User: The target is an XRE family transcriptional regulator from Hyphomicrobiales: MLTTGNQLRAARGLVAMAQEALAAAAGVHVNTIRKMEAHAAGVITSPAHIVLKVQLALEAAGVEFLNHGRPGVRLQGGQSRHEGGESHDQA

The starting nanobody is: EVQLVESGGGLVQPGRSLTLSCAASGFTVSDYHTGWYRQAPGKQRELVAAIRGGQTAEADSVKGRFTISRDNAKNSIYLQMNSLRPEDTALYYCARGSSSGGGGITVWGQGTQVTVSS

This is the structural model for those sequences.
């Protein structure tokens, strides 16, 4: 789940999106992205429906959001749980 | 296998309505963030609407006109599109994002064309 301002900024950095590009992709104003990122290490206080839109736009751009008590972000695909090698060969 | 199949697109006049459907197989839609996206030629793909659990959201450009919904018994999501405008013309996709626990790879449908023209 997307929860902190720094997690958002990191996710945007992973896919090289400017704040304006993310806002357009998520269907929100750019000031919404700026407000969310301004929370930095703190929890984003935007309404849940806004957070959902922004999270889905970043997932569409190739970001995977991690949580279960360990919030994080990574690129999808060759960086995911299957890199343990194992994966392979699996479709 | 995981699949998403969109239907319901077509040619409509401005001001009219359409309902898009997305039938999912290979996963349970309620376990994932899911949404509708659109892409017009030469433009970036944009989120139109999203649903997760009991929460829904629509992009600012369609808010008040489009509504996303889910039918868990049919394992499907829908987009109700009212008061359609020419700028809504695009290829519309449904997609699966992350699971409720986080993680997962975005999976796309093939898309259904919506054209709004006089």
């Amino acid at each position: 789940m997307l929860t902190t301002g720094n997690q958002l900024r990191a996710a945007r950095g992973l896919v090289a999106m400017a704040q304006e590009a993310l806002a357009a992709a998520a269907g929100v104003h750019v000031n919404t992205i700026r407000k969310m990122e301004a929370h930095a290490a703190g929890v984003i206080t935007s309404p849940a429906h806004i957070v959902l839109k922004v999270q889905l736009a970043l997932e569409a751009a190739g970001v995977e959001f991690l949580n279960h008590g360990r919030p994080g972000v990574r690129l999808q695909g060759g960086q995911s749980r299957h890199e343990g090698g194992e994966s392979h060969d699996q479709a | 296998e995981v699949q998403l199949v969109e239907s319901g697109g077509g040619l409509v006049q401005p001001g009219r309505s359409l309902t898009l459907s997305c039938a999912a197989s290979g996963f349970t839609v309620s376990d994932y963030h899911t949404g509708w996206y659109r892409q017009a030629p030469g433009k970036q793909r944009e989120l139109v609407a999203a649903i997760r659990g009991g929460q829904t959201a629509e992009a600012d450009s369609v808010k008040g006109r489009f509504t996303i919904s889910r039918d868990n018994a049919k394992n499907s999501i829908y987009l109700q599109m009212n008061s359609l405008r020419p700028e809504d013309t695009a290829l519309y996709y449904c997609a699966r994002g992350s699971s409720s626990g986080g993680g997962g790879i975005t999976v796309w449908g093939q898309g259904t064309q919506v054209t709004v023209s006089s």

Where do they meet?

Advisor: The site spans target helices bearing Ala21 to Ala26 and His49 to Ala60, a strand at Glu64 and Phe65, and loops around Gly27 and Gln76. The nanobody's framework and CDR2 cover much of the helical surface, while CDR3 reaches the strand and Gln76. Numbering is sequential along each chain, without an antibody scheme. All structures, and every judgment of whether binding rises, falls or holds, are computed rather than measured.

User: With the starting nanobody as the reference, what does Thr106 to Tyr in CDR3 do?

Advisor: The calculation strongly disfavors it. Thr106 hydrogen-bonds to the backbone of target Glu59, and to Gln76 through both side chain and backbone. The tyrosine variant has no reliable pose, so its contacts are unknown, but its hydroxyl probably lies too far out to replace threonine's.

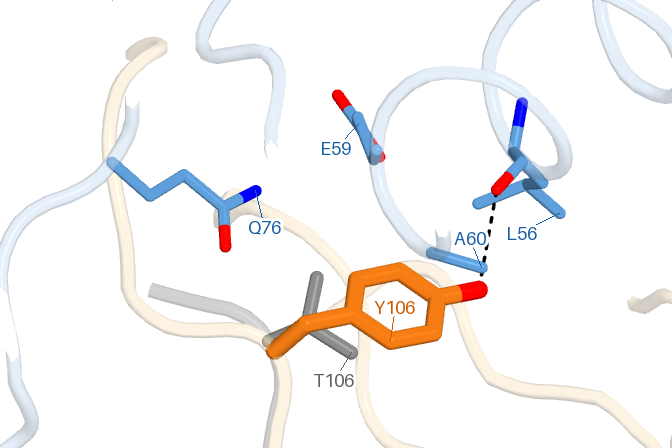
Thr106 to Tyr, with the old side chain gray, the new one orange, and target Leu56, Glu59, Ala60 and Gln76 blue. The close-ups each come from a single predicted structure, whose polar contacts are dashed; only those that persist from model to model count as bonds in the text.

User: And Thr106 to Leu?

Advisor: This is a much poorer predicted binder, also without a dependable pose. Leucine cannot form threonine's side-chain hydrogen bonds, and both results suggest that this spot suits a small residue with a hydroxyl near the backbone.

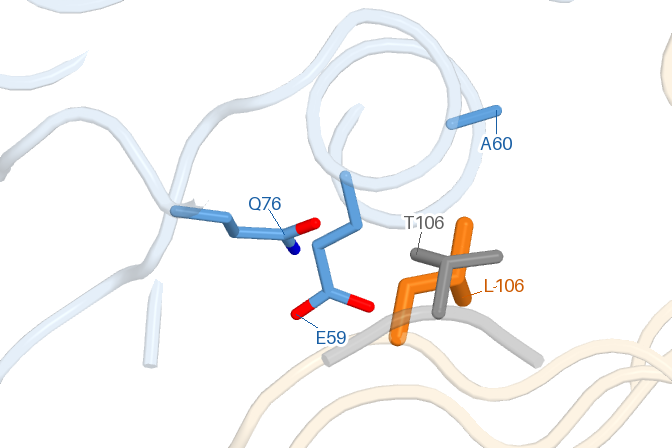
Thr106 to Leu beside target Glu59, Ala60 and Gln76.

User: What about Ser98 to Tyr, also in CDR3?

Advisor: It is expected to reduce affinity sharply. Ser98 hydrogen-bonds to target Gln55 and Glu59. The variant cannot be placed with confidence, but a bulky ring plausibly disrupts that close polar fit.

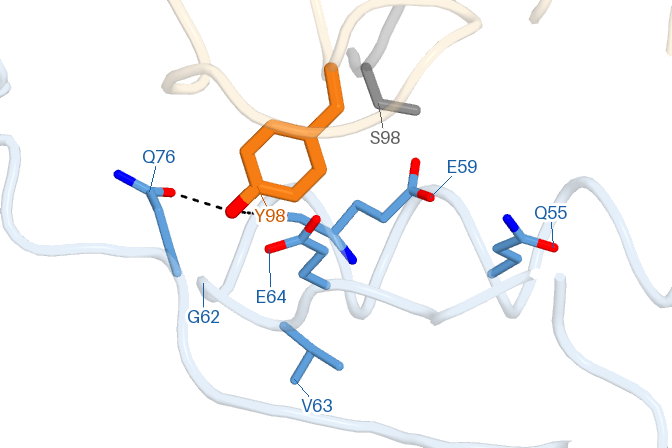
Ser98 to Tyr near target Gln55, Glu59 and Glu64.

User: Suppose Ile51 to Tyr in CDR2 is paired with Gly104 to Asn in CDR3.

Advisor: The modelled interface deteriorates badly, leaving no trustworthy pose. Ile51 only grazes target Leu52, while the Gly104 backbone hydrogen-bonds to Glu64. Tyrosine might disturb the nanobody's own packing, or asparagine might reshape CDR3; the pair cannot separate these possibilities.

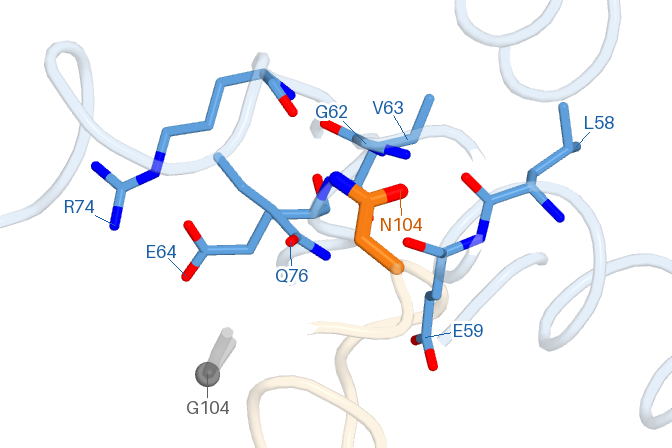
Gly104 to Asn, laid onto the reference pose near target Glu59, Glu64 and Gln76.

User: How do Thr56 to Ser and Ala59 to His fare together in CDR2?

Advisor: This variant is predicted to bind more tightly and becomes the reference. Position 56 just brushes target His49 with either side chain. Ala59 hardly reaches target Gly27 and Lys53, whereas His59 rests against Gly27 and hydrogen-bonds to the Ala24 backbone. A polar ring seems suited to this exposed helix end, although the pair alone cannot assign credit.

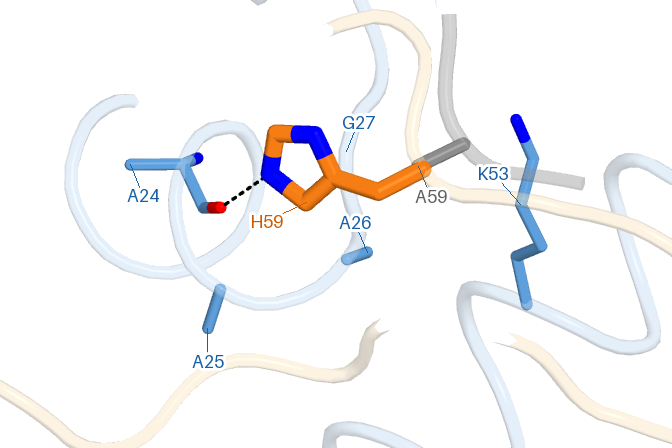
Ala59 to His beside target Ala24, Gly27 and Lys53.

User: From there, what do Gly104 to Glu and Thr106 to Asp do?

Advisor: Together they are heavily disfavored by the calculation, with no convincing pose. The original residues hydrogen-bond to target Glu64, Glu59 and Gln76. Placing carboxylates near those glutamates probably causes repulsion, though neither mutation can be blamed individually.

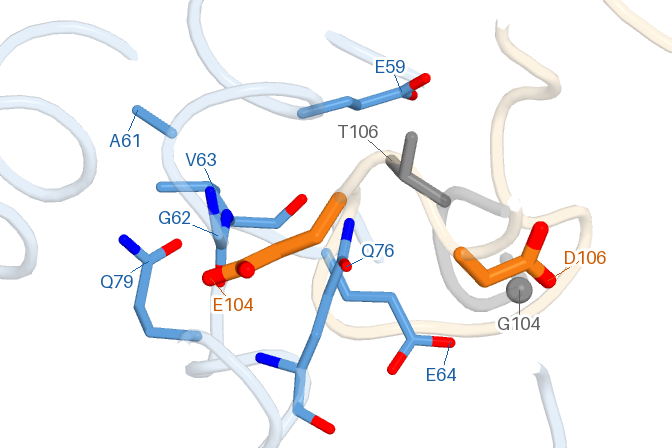
Gly104 to Glu and Thr106 to Asp, overlaid on the reference pose near target Glu59, Glu64 and Gln76.

User: What if His59 goes back to Ala, keeping Ser56?

Advisor: The nanobody is predicted to bind more weakly. It loses the hydrogen bond to target Ala24 and most of its contact with Gly27, and new packing between binder Ala50 and target Leu56 does not compensate. This isolates a contribution from His59, which stays.

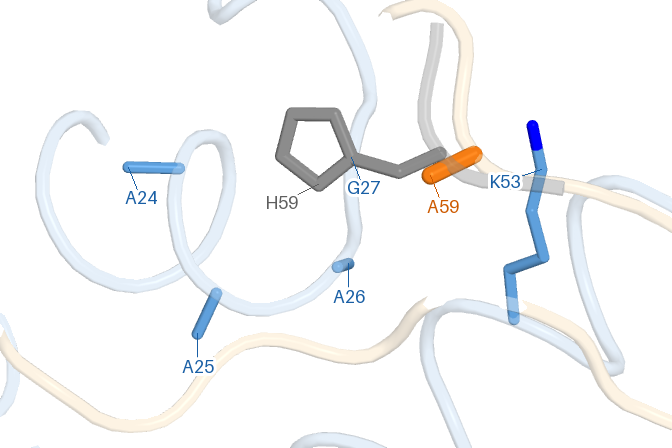
His59 to Ala facing target Ala24, Gly27 and Lys53.

User: How about Gly102 to Leu in CDR3?

Advisor: A large drop in affinity is expected, and the binding pose is uncertain. Gly102 makes only glancing contact with target Asn67, so the contacts do not explain this. The loop may need glycine's flexibility.

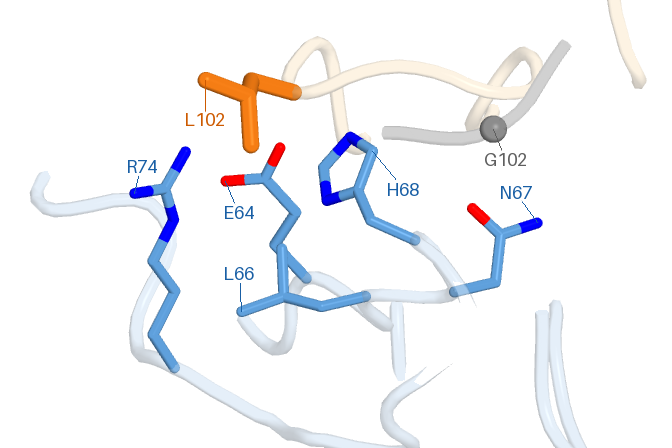
Gly102 to Leu, superimposed on the reference pose near target Leu66, Asn67 and His68.

User: What happens with His59 to Phe?

Advisor: It makes a far poorer predicted binder, with no settled placement. Phenylalanine keeps an aromatic ring but lacks the nitrogen needed to hydrogen-bond to target Ala24. Ring packing alone therefore appears insufficient.

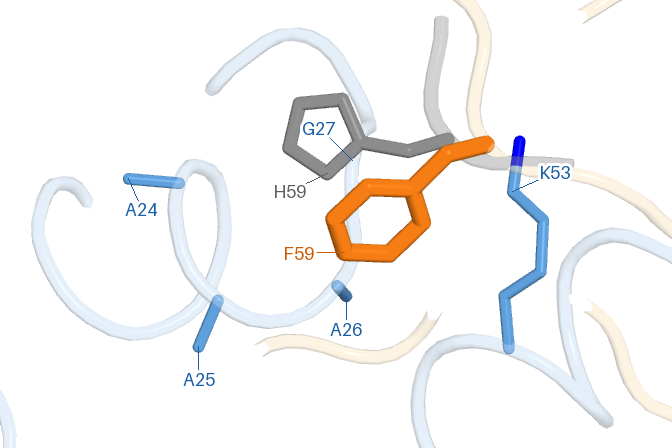
His59 to Phe alongside target Ala24, Gly27 and Lys53.

User: And His59 to Asp with Ile105 to Asn in CDR3?

Advisor: The calculation disfavors this pair by a wide margin and finds no reliable pose. It replaces both the ring lying against target Gly27 and the hydrophobic side chain lying against Gln76. Either loss could matter.

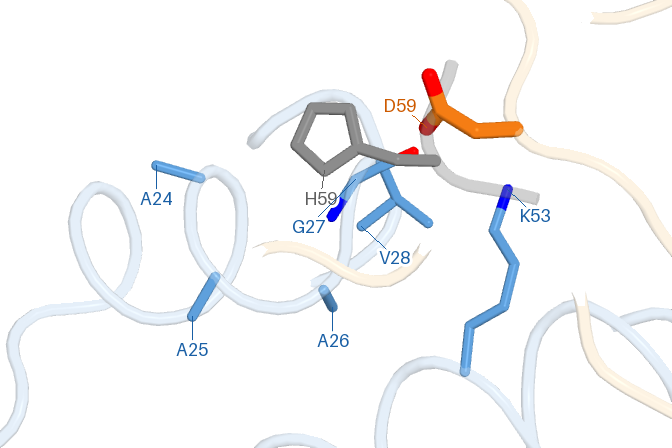
His59 to Asp in the paired variant, near target Ala24, Gly27 and Lys53.

User: What does His59 to Asp do alone?

Advisor: Predicted binding is again much weaker and the pose unresolved, so this mutation is enough without Asn105. Charged aspartate cannot donate a hydrogen bond to the backbone carbonyl of target Ala24. Neither can the alanine or phenylalanine side chain, which may explain the preference for histidine.

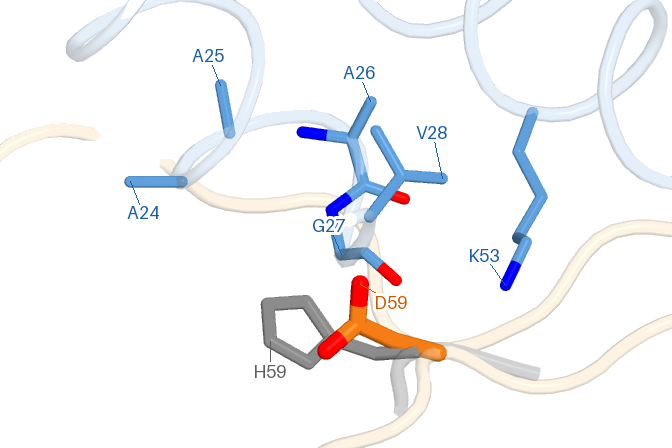
His59 to Asp alone, laid onto the reference pose near target Ala24, Gly27 and Lys53.

User: How does Gly104 to Arg compare with the reference?

Advisor: The modelled interface deteriorates greatly. The backbone at 104 hydrogen-bonds to target Gln76 instead of Glu64, and arginine gains no salt bridge despite the nearby acids. Along with the paired asparagine and glutamate variants, this suggests that a sizeable side chain here disturbs the loop whatever its charge.

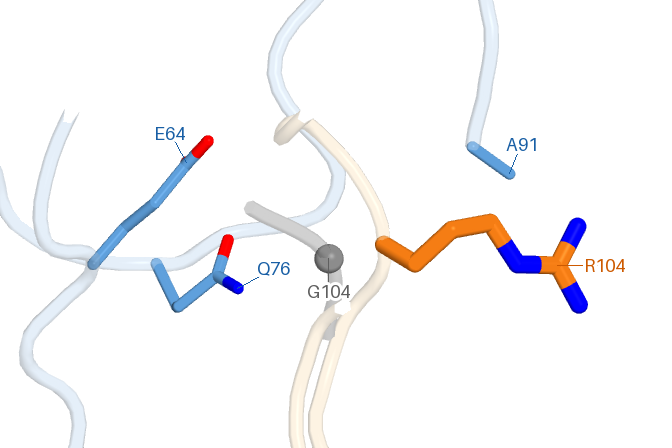
Gly104 to Arg with target Glu64, Gln76 and Ala91.

User: What about Arg52 to Glu in CDR2?

Advisor: This is expected to reduce affinity substantially, and no credible pose emerges. In the reference, binder Arg52 only skims target Leu52, so direct contacts offer little explanation. Reversing the charge may affect CDR2 or the wider electrostatics.

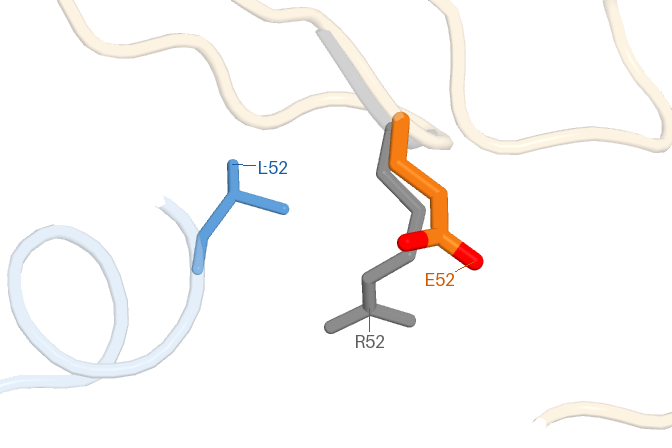
Arg52 to Glu, overlaid on the reference pose beside target Leu52.

User: And Ile105 to Pro?

Advisor: It is predicted to bind far more weakly, with its placement in doubt. Ile105 leans on target Gln76, between binder residues whose backbones hydrogen-bond to the target. Proline restricts the backbone and removes an amide hydrogen, which could misalign that stretch.

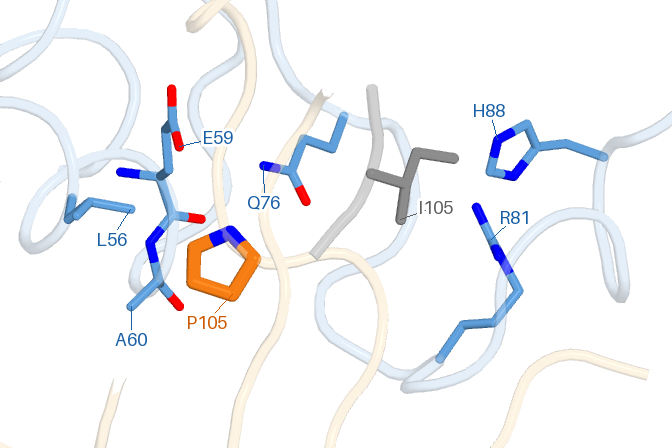
Ile105 to Pro, superimposed on the reference pose near target Glu59, Ala60 and Gln76.

User: What follows from Ser56 to Gly with Ser98 to Arg?

Advisor: The result is a poorer predicted binder. Position 56 loses its faint contact with target His49, and Arg98 gives up serine's hydrogen bonds to Glu59, merely grazing Glu64. The pose shifts: binder Tyr37 and Thr106 lose hydrogen bonds to the backbones of target Leu56 and Glu59, respectively, and binder Ala50 leaves Leu52. Excess bulk at 98 would fit the tyrosine result, but Gly56 may contribute.

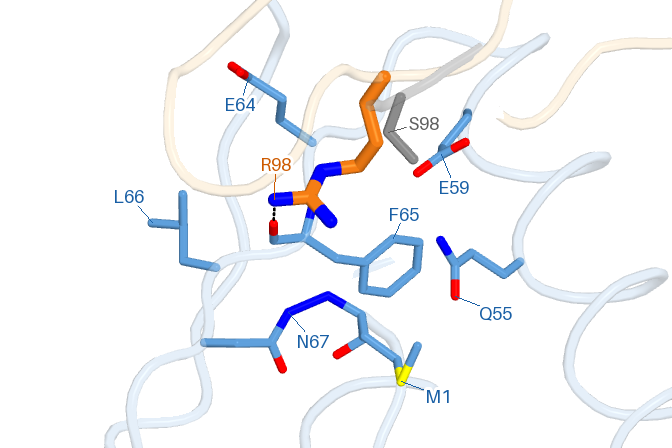
Ser98 to Arg near target Gln55, Glu59 and Glu64.

User: How does Ile105 to Gln fare?

Advisor: The modelled interface improves greatly, making this the reference. Gln105 keeps the packing against target Gln76 and adds a hydrogen bond to the Gly77 backbone. Its methylenes probably stand in for isoleucine's nonpolar surface, while its amide reaches a partner that isoleucine cannot use.

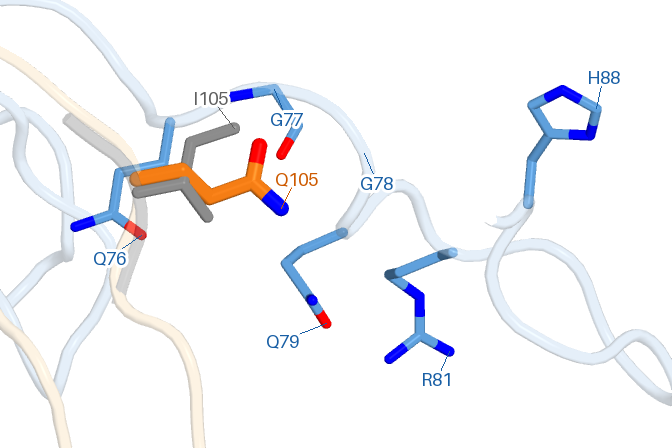
Ile105 to Gln beside target Gln76, Gly77 and Gly78.

User: What about Ala57 to Val in CDR2?

Advisor: It is expected to enhance affinity and is carried forward. Ala57 sits against target His49 and Lys53; valine keeps both and also reaches Leu52, apparently filling more of the helix surface with its branched side chain. Elsewhere, binder Gln44 gains packing against target Ala21, while binder Ala50 loses contact with Leu52 and binder Gly101 loses a backbone hydrogen bond to His68. The effect may therefore not be purely local.

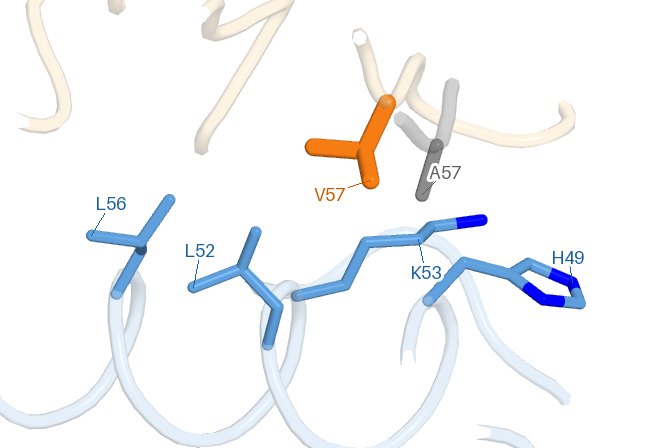
Ala57 to Val with target His49, Leu52, Lys53 and Leu56.

User: Which variant ranks highest overall?

Advisor: The one combining Ser56, Val57, His59 and Gln105 is a far better predicted binder than the start, with a confidently modelled interface. Its sequence is: EVQLVESGGGLVQPGRSLTLSCAASGFTVSDYHTGWYRQAPGKQRELVAAIRGGQSVEHDSVKGRFTISRDNAKNSIYLQMNSLRPEDTALYYCARGSSSGGGGQTVWGQGTQVTVSS

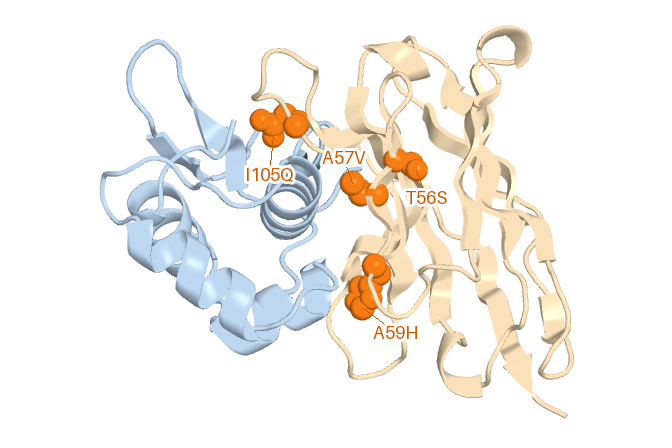
The whole final complex, with the target pale blue, the binder pale orange and the side chains that differ from the start as orange spheres.

User: What does this target want from a binder?

Advisor: The predictions favor hydrogen bonds to exposed target backbone, combined with compact packing. On the binder, that means histidine at 59 for target Ala24 and Gly27, glutamine at 105 for Gln76 and Gly77, and valine at 57 against His49, Leu52 and Lys53. They also favor the small hydroxyl residues Ser98 and Thr106 beside target Glu59, and glycine at binder positions 102 and 104. Ser56 has no demonstrated benefit of its own.

Unvaried binder residues support the modelled interface too: His33 and Leu47 cover target Leu56, Tyr37 and Trp108 meet Ala60, and Asp60 forms a salt bridge with Lys53.

The predictions argue against bulk at binder positions 98, 102, 104 and 106, proline at 105, and side chains at 59 that cannot donate a hydrogen bond. They also disfavor glutamate in place of Arg52, and acids placed together at 104 and 106 near the target's own glutamates.